The target is a SnoaL-like protein from Nocardia: MGQQHMSKTSEVDEIAAASMAVVDRHIAAMSTRDIDTIAADYSEDTVIITTLAPEPLIGKAAMKAFLATLMAAGAQELDTAAAPTFTRKEAVGEYVYLAFDLGNGRTATETYHIENDRVVFETATF

The starting antibody Fv, with heavy (HC) and light (LC) chains each numbered sequentially, is: VH: QVQLVQSGAEVKKPGASVKVSCKASGYIFTDYGINWMRQAPGQGLEWMGWINSDSGKTTYADKFQGRVTFTLDTSISTAYMELSRLRSDDTAVYYCARNYLDLRLFPFYYWGQGTLVTVSS VL: DVVMTQSPLSLPVTLGQPASISCRSSQSLEINNVASALHWYLQKPGQSPQLLIYLTSIRKSGVPDRFSGSGSGTDFTLKISRVEAEDVGVYYCMQALSSPRTFGQGTKLEIK

In silico complex, binder last:
Amino acid sequence: MGQQHMSKTSEVDEIAAASMAVVDRHIAAMSTRDIDTIAADYSEDTVIITTLAPEPLIGKAAMKAFLATLMAAGAQELDTAAAPTFTRKEAVGEYVYLAFDLGNGRTATETYHIENDRVVFETATF
Amino acid sequence: QVQLVQSGAEVKKPGASVKVSCKASGYIFTDYGINWMRQAPGQGLEWMGWINSDSGKTTYADKFQGRVTFTLDTSISTAYMELSRLRSDDTAVYYCARNYLDLRLFPFYYWGQGTLVTVSS
Amino acid sequence: DVVMTQSPLSLPVTLGQPASISCRSSQSLEINNVASALHWYLQKPGQSPQLLIYLTSIRKSGVPDRFSGSGSGTDFTLKISRVEAEDVGVYYCMQALSSPRTFGQGTKLEIK
């Protein structure tokens, strides 16, 4: 039973599982609050477009600097709990979509594009 | 396009007050704060403080505390800076600039064109 | 207040040559081991300031890669690898770690 017997649907499902595994690892990395651990999930040429930033973040260095400022703000006095309860957590091929409630009826969404075990593109709306 | 358009130049006498407007367009006004800076002739930029466009909360640099007031009219997406008891050393170009409400460590991405206030006898 | 000191205050440069501007703060600007709250602006003649580089080394979208920023702690540098005519103006550093936010005195770059 070799790889040549797998359908294209099975191959897409395997890619989706791999993509989800990267995002699961990334969710766990976020809880460490360690910038280097979190950034390890991103490619060097990653692009991030998020409502939290005033412009697209181009490259891992920009992403790390942005993350550092968010964590410094959060460490100082945030009583806003972002305890994610996912309402959607789905993968299709190399793409992973997350949706979760922020509280008070607001929904956050994130979409990840995974290549070579790394995030190469992310959009996030909060 | 994000724009901050300020009111025109003013000439004032010592002891008077000036009120500079900063009209915002191209974004949701209450998602951002408005900062005020000034630049005296031949000198560097000086931060005067900021106003949260959502809550109306103000923070004033100690140097200006008691003489400056920041206000808003959210119905026309406009911020105001009023400086009282003017002195000749208040002669400067006054700028407004936008910041994200929760990104106090970030730079000012968008600036108004500046308003020259001249204080002379 | 955090004092920001720029040098030189006047910087005449030949077209196509490199330029380097120093900015020193009276206190550390480190947010953490990754970033410092130090930003660079260019004020072209007759214009308001425009952002060039933020958080020490990150170019604002659309800024040419001939501009680079570096440094940590209290010492920061803006470099232009090859000066062009459009680079003329006054360069300011700004710290955003402490209230009040404070600027350097400016470096006037001119083509000689």

All structures and outcomes here are computed predictions, not measurements, and real binding may differ.

Round 1 mutates V to I at LC position 34, and predicted binding gets worse. In the starting design, which is the first template, this CDR-L1 valine rests against target I35, K64 and A68. With isoleucine the complex cannot be placed reliably, which suggests little room for an extra carbon. Valine stays.

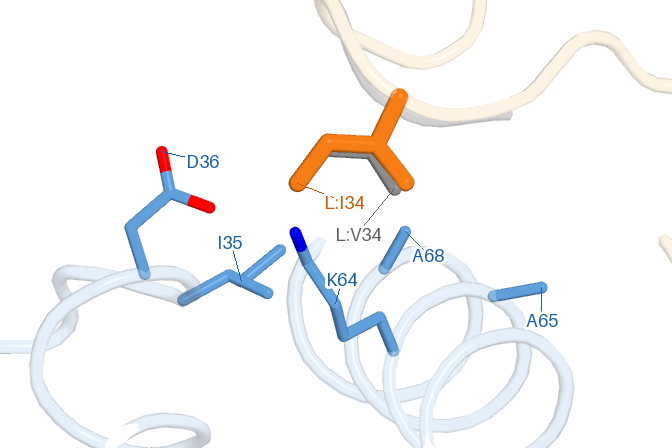
V to I at LC position 34, with the old side chain gray, the new one orange, and target I35, K64 and A68 blue. Only one of the repeated predictions is pictured each time, with dashes for its possible hydrogen bonds; the text goes by what most predictions agree on, which may be fewer bonds.

Bearing I to Y at LC position 31, the round 2 binder is predicted to bind far less strongly. The CDR-L1 isoleucine lies against target T69, on a helix, whereas the variant has no dependable binding mode. A bulky phenol ring may not fit there, and the template is unchanged.

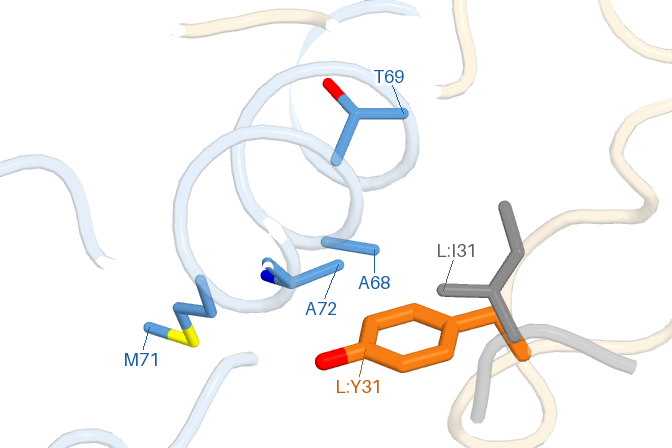
I to Y at LC position 31, beside target A68, T69, M71 and A72.

Round 3 sets Y to W at HC position 100, with F to T at HC position 106, against the template: in the model they bind about the same. Both lie in CDR-H3. The tyrosine hydrogen-bonds to the backbone of target T51 and A53 and contacts L52, A53 and P54; tryptophan lacks those bonds and meets target P54 and F66. The phenylalanine covers target P54, F66 and T69, while threonine only grazes T69. LC L55 also loses target T69, but new contacts from HC L103 to target A73 and LC S61 to target E55 may compensate. Neither mutation is kept.

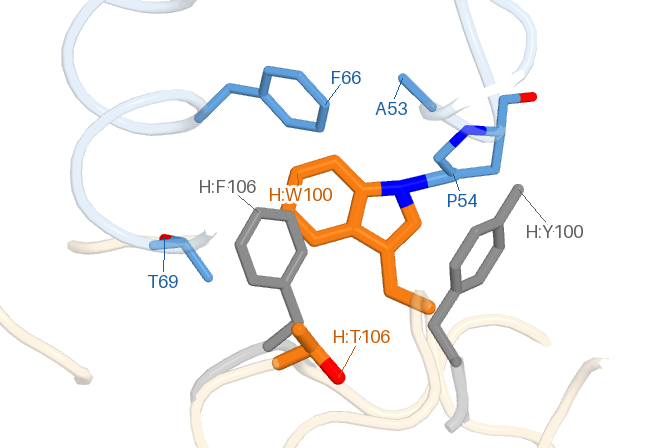
Y to W at HC position 100 and F to T at HC position 106, with the old binder laid onto the new pose, near target A53, P54, F66 and T69.

In round 4, one would expect N to Y at LC position 32 to give tighter binding than the template. The CDR-L1 asparagine only brushes target I35 and A68. Tyrosine settles against both and reaches M71 and A72, probably burying a nonpolar helical patch that the short amide leaves open. This variant becomes the template.

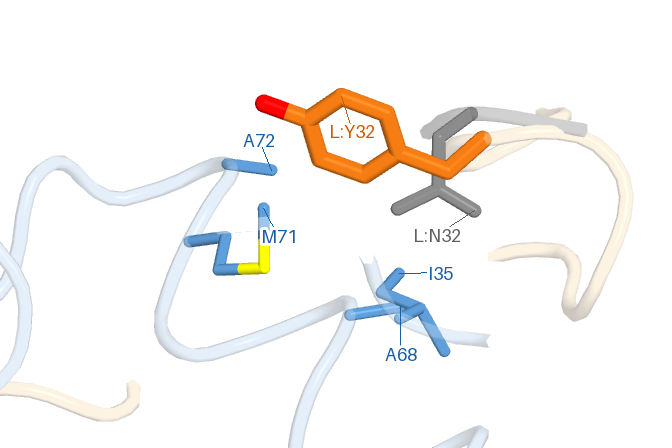
N to Y at LC position 32, with target I35, A68, M71 and A72.

When it comes to round 5, D to S at HC position 102, predicted binding stays about where it was. The CDR-H3 aspartate sits near the like charge of target E77. Serine removes that pairing but makes only faint contact with target L52, L70, A73 and E77. The repulsion appears to cost little, and aspartate remains.

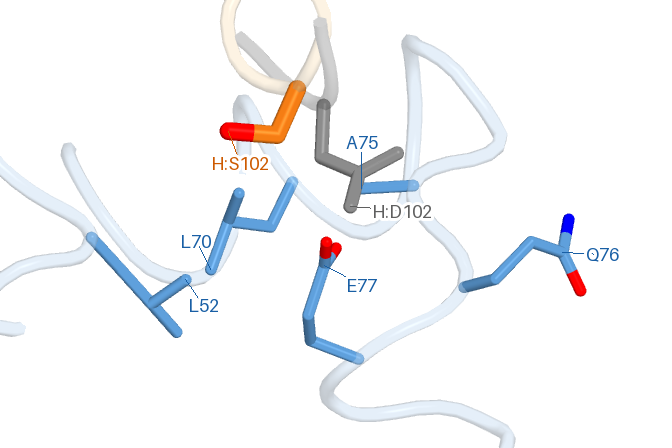
D to S at HC position 102, near target L52, L70 and E77.

With D to N at HC position 102, the round 6 binder has roughly unchanged computed affinity. The neutral amide skims target L52, L70 and A73, while HC Y100 loses its contact with target L52. Removing the charge while keeping the shape brings no net gain, so the template stands.

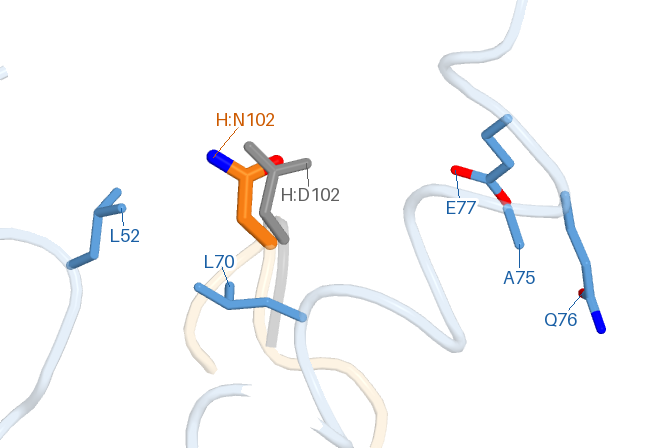
D to N at HC position 102, near target L52, L70 and E77.

Round 7 compares V to M at LC position 34 with the template: the variant is predicted to bind far more weakly. Valine now touches target I35, K64 and A68 only lightly, yet methionine leaves the complex without a credible arrangement. As with isoleucine, added size is a plausible cause. Valine is retained.

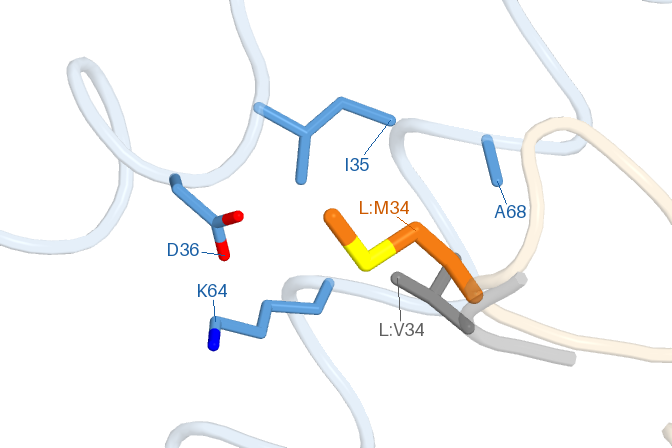
V to M at LC position 34, beside target I35, K64 and A68.

One would expect the round 8 variant, D to L at HC position 102, to bind about as tightly as the template. Leucine hardly reaches target L52, L70 and A73, and HC Y100 again parts from target L52. The position seems too loosely engaged to distinguish polar from nonpolar side chains, and the mutation is dropped.

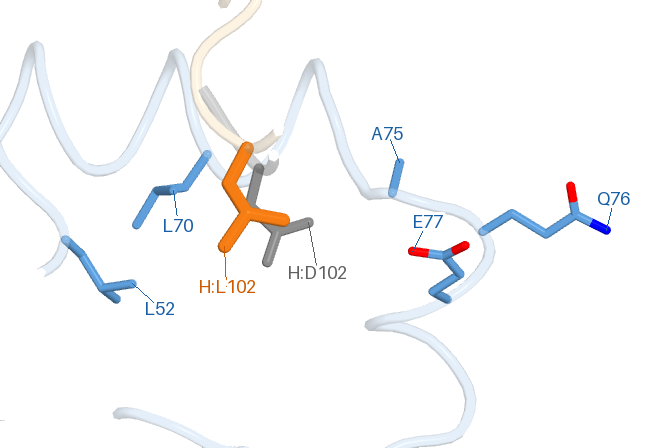
D to L at HC position 102, near target L52, L70 and E77.

For L to I at HC position 105, in round 9, modelled binding gets much worse. This CDR-H3 leucine leans on target T69, and its isomer yields no trustworthy complex. Branching next to the backbone may disturb the loop, though no contacts are available to confirm it. Leucine stays.

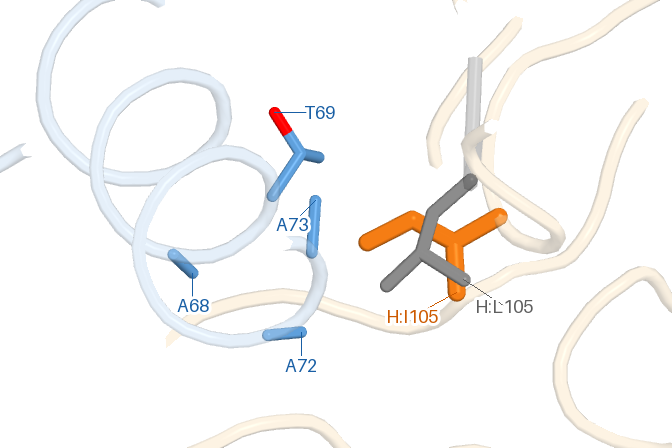
L to I at HC position 105, with target A68, T69, A72 and A73.

Carrying L to Y at LC position 55, the round 10 binder is predicted to bind with much the same strength. The CDR-L2 leucine contacts target A65 and T69; tyrosine keeps A65 and hydrogen-bonds to T69. Meanwhile HC L103 shifts from target F66 to T69. The exchange appears even and is not carried forward.

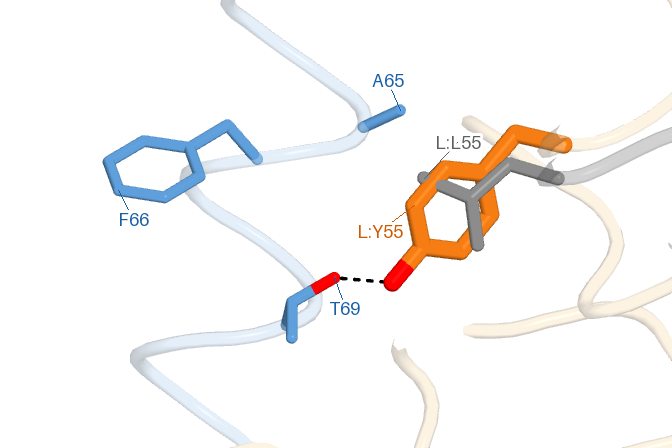
L to Y at LC position 55, with target A65, F66 and T69.

Round 11 weighs Y to D at HC position 100, with L to F at HC position 103, against the template: the variant's predicted binding is weaker. Aspartate meets target P54 where tyrosine met L52. Phenylalanine keeps the leucine's contact with target L70 but trades F66 for L52 and A73, and HC Y109 loses target E55. A new charge beside nonpolar surface may be costly, but neither mutation can be blamed alone. Both are set aside.

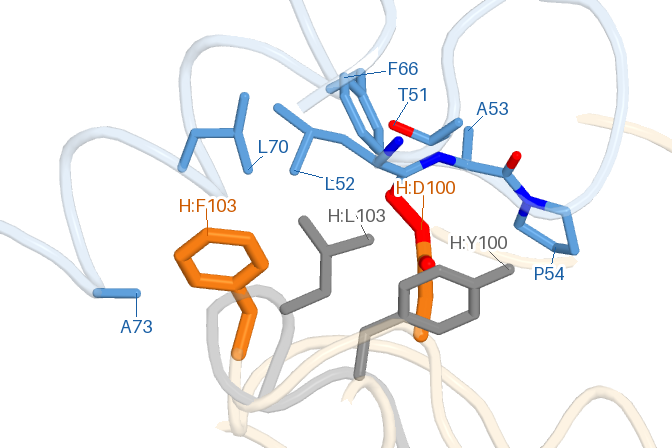
Y to D at HC position 100 and L to F at HC position 103, among target L52, P54, F66, L70 and A73.

In round 12, one would expect R to P at HC position 104, with I to L at LC position 58, to tighten binding. Proline sits against target A73, which arginine scarcely touches, while the CDR-L2 leucine keeps the isoleucine's contact with target A62. CDR-H3 contacts rearrange: HC L101 gains target L52, HC L103 exchanges target F66 and L70 for A73 and A75, and HC F106 loses target P54. Proline may favor a useful loop shape, although the two effects cannot be separated. Both mutations enter the template.

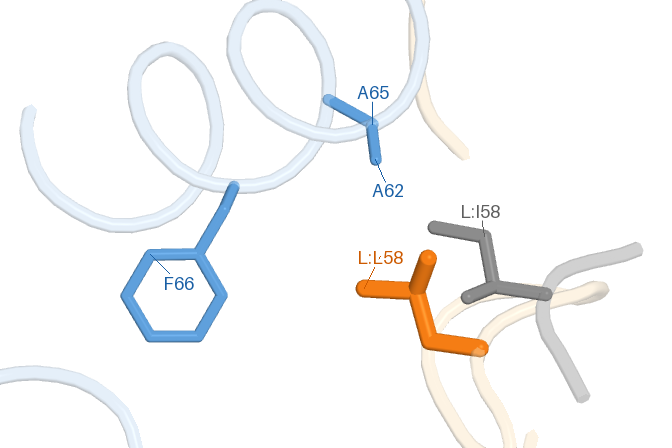
I to L at LC position 58, beside target A62, A65 and F66.

As for round 13, L to I at LC position 55, computed binding stays about level. Isoleucine preserves this template's contacts with target F66 and T69 and adds A65. HC Y100 gains a hydrogen bond to the backbone of target L52, while HC L101 loses contact with that residue. These shifts seem to cancel, and leucine remains.

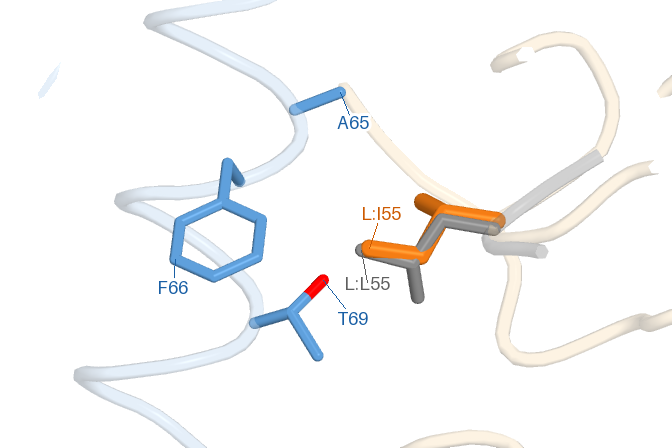
L to I at LC position 55, with target A65, F66 and T69.

Bearing F to K at HC position 106 and L to D at LC position 55, the round 14 binder is predicted to bind far less strongly. Both original residues cover target F66 and T69, and the phenylalanine also reaches L70. The variant finds no reliable placement, plausibly because burying charges on this largely nonpolar face is costly. Each mutation's share is unknown, and neither is kept.

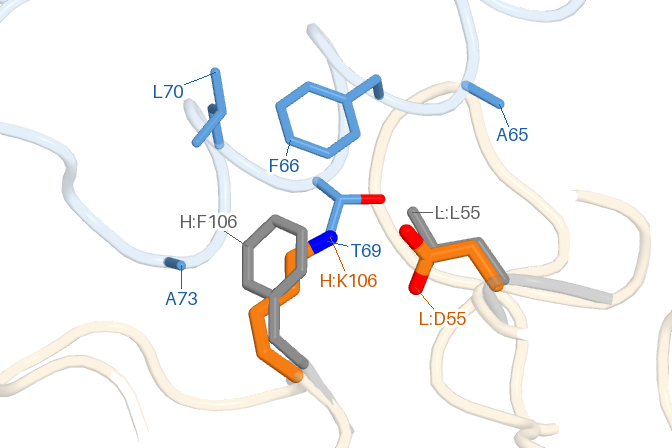
F to K at HC position 106 and L to D at LC position 55, with the variant laid onto the earlier pose, near target F66, T69 and L70.

Round 15 puts V to L at LC position 34, with L to M at LC position 55, against the template: modelled binding is far weaker. The valine contacts target K64 and the original leucine target F66 and T69, but the variant's docking is too uncertain to interpret. The result fits a size limit at LC position 34, though methionine may contribute. The template stands.

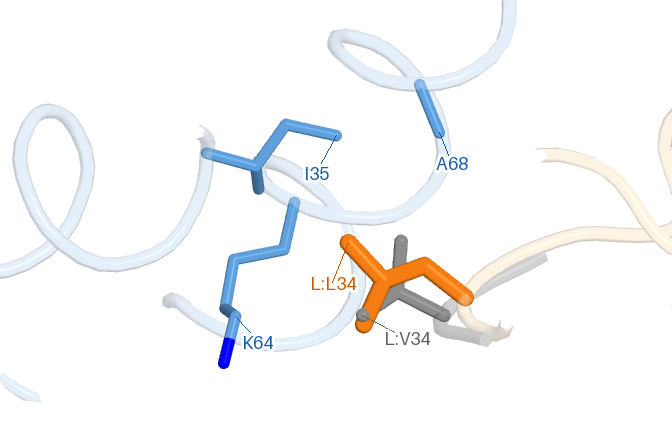
V to L at LC position 34, beside target I35, K64 and A68.

One would expect the round 16 variant, S to F at LC position 57, to bind more tightly than the template. The CDR-L2 serine has no consistent target contact, whereas phenylalanine lies over target A61 and A65. These small helical side chains probably offer the ring a flat, nonpolar surface. The mutation is kept.

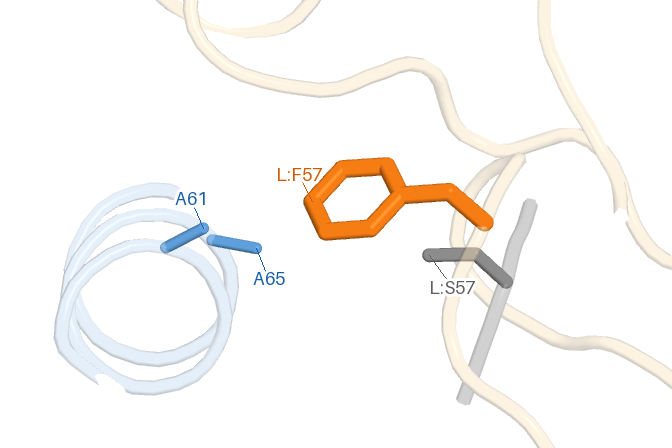
S to F at LC position 57, with target A61 and A65.

The best design combines N to Y at LC position 32, S to F at LC position 57, I to L at LC position 58 and R to P at HC position 104. Its interface is confidently modelled, and it is predicted to bind far better than the start: VH: QVQLVQSGAEVKKPGASVKVSCKASGYIFTDYGINWMRQAPGQGLEWMGWINSDSGKTTYADKFQGRVTFTLDTSISTAYMELSRLRSDDTAVYYCARNYLDLPLFPFYYWGQGTLVTVSS VL: DVVMTQSPLSLPVTLGQPASISCRSSQSLEIYNVASALHWYLQKPGQSPQLLIYLTFLRKSGVPDRFSGSGSGTDFTLKISRVEAEDVGVYYCMQALSSPRTFGQGTKLEIK

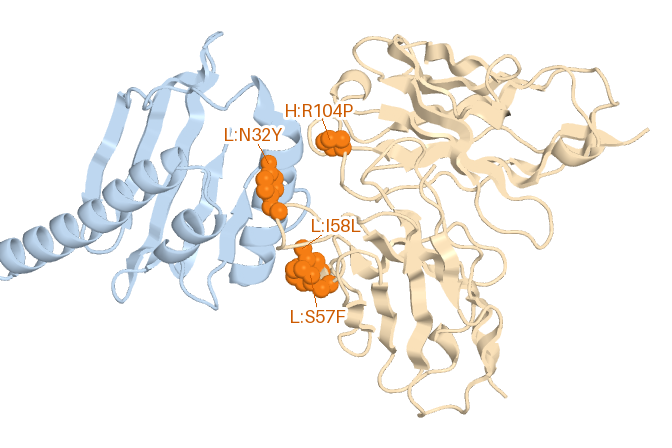
The final complex, with the target pale blue, the binder pale orange and side chains that differ from the start as orange spheres.

Against this target, the predictions favor nonpolar cover for the alanine-rich helical face from A61 to A73. Aromatic rings at LC positions 32 and 57 each help on their own, replacing small polar residues that made little contact. LC I31, V34, A35 and L55 cover the surface between them, and HC P104 and LC L58 are supported as a pair. HC Y100, L103, F106 and Y109 gather around target P54, with HC L103 and F106 also reaching target F66. HC Y109 and the backbone of LC S61 hydrogen-bond to target E55.

The predictions disfavor enlarging LC V34, placing tyrosine at LC position 31, and swapping HC L105 for isoleucine. They also disfavor both paired mutations that bring charge to the nonpolar contacts, at HC position 100 or at HC position 106 and LC position 55. There is latitude, without gain, at HC position 102, for tyrosine or isoleucine at LC position 55, and for HC W100 together with T106.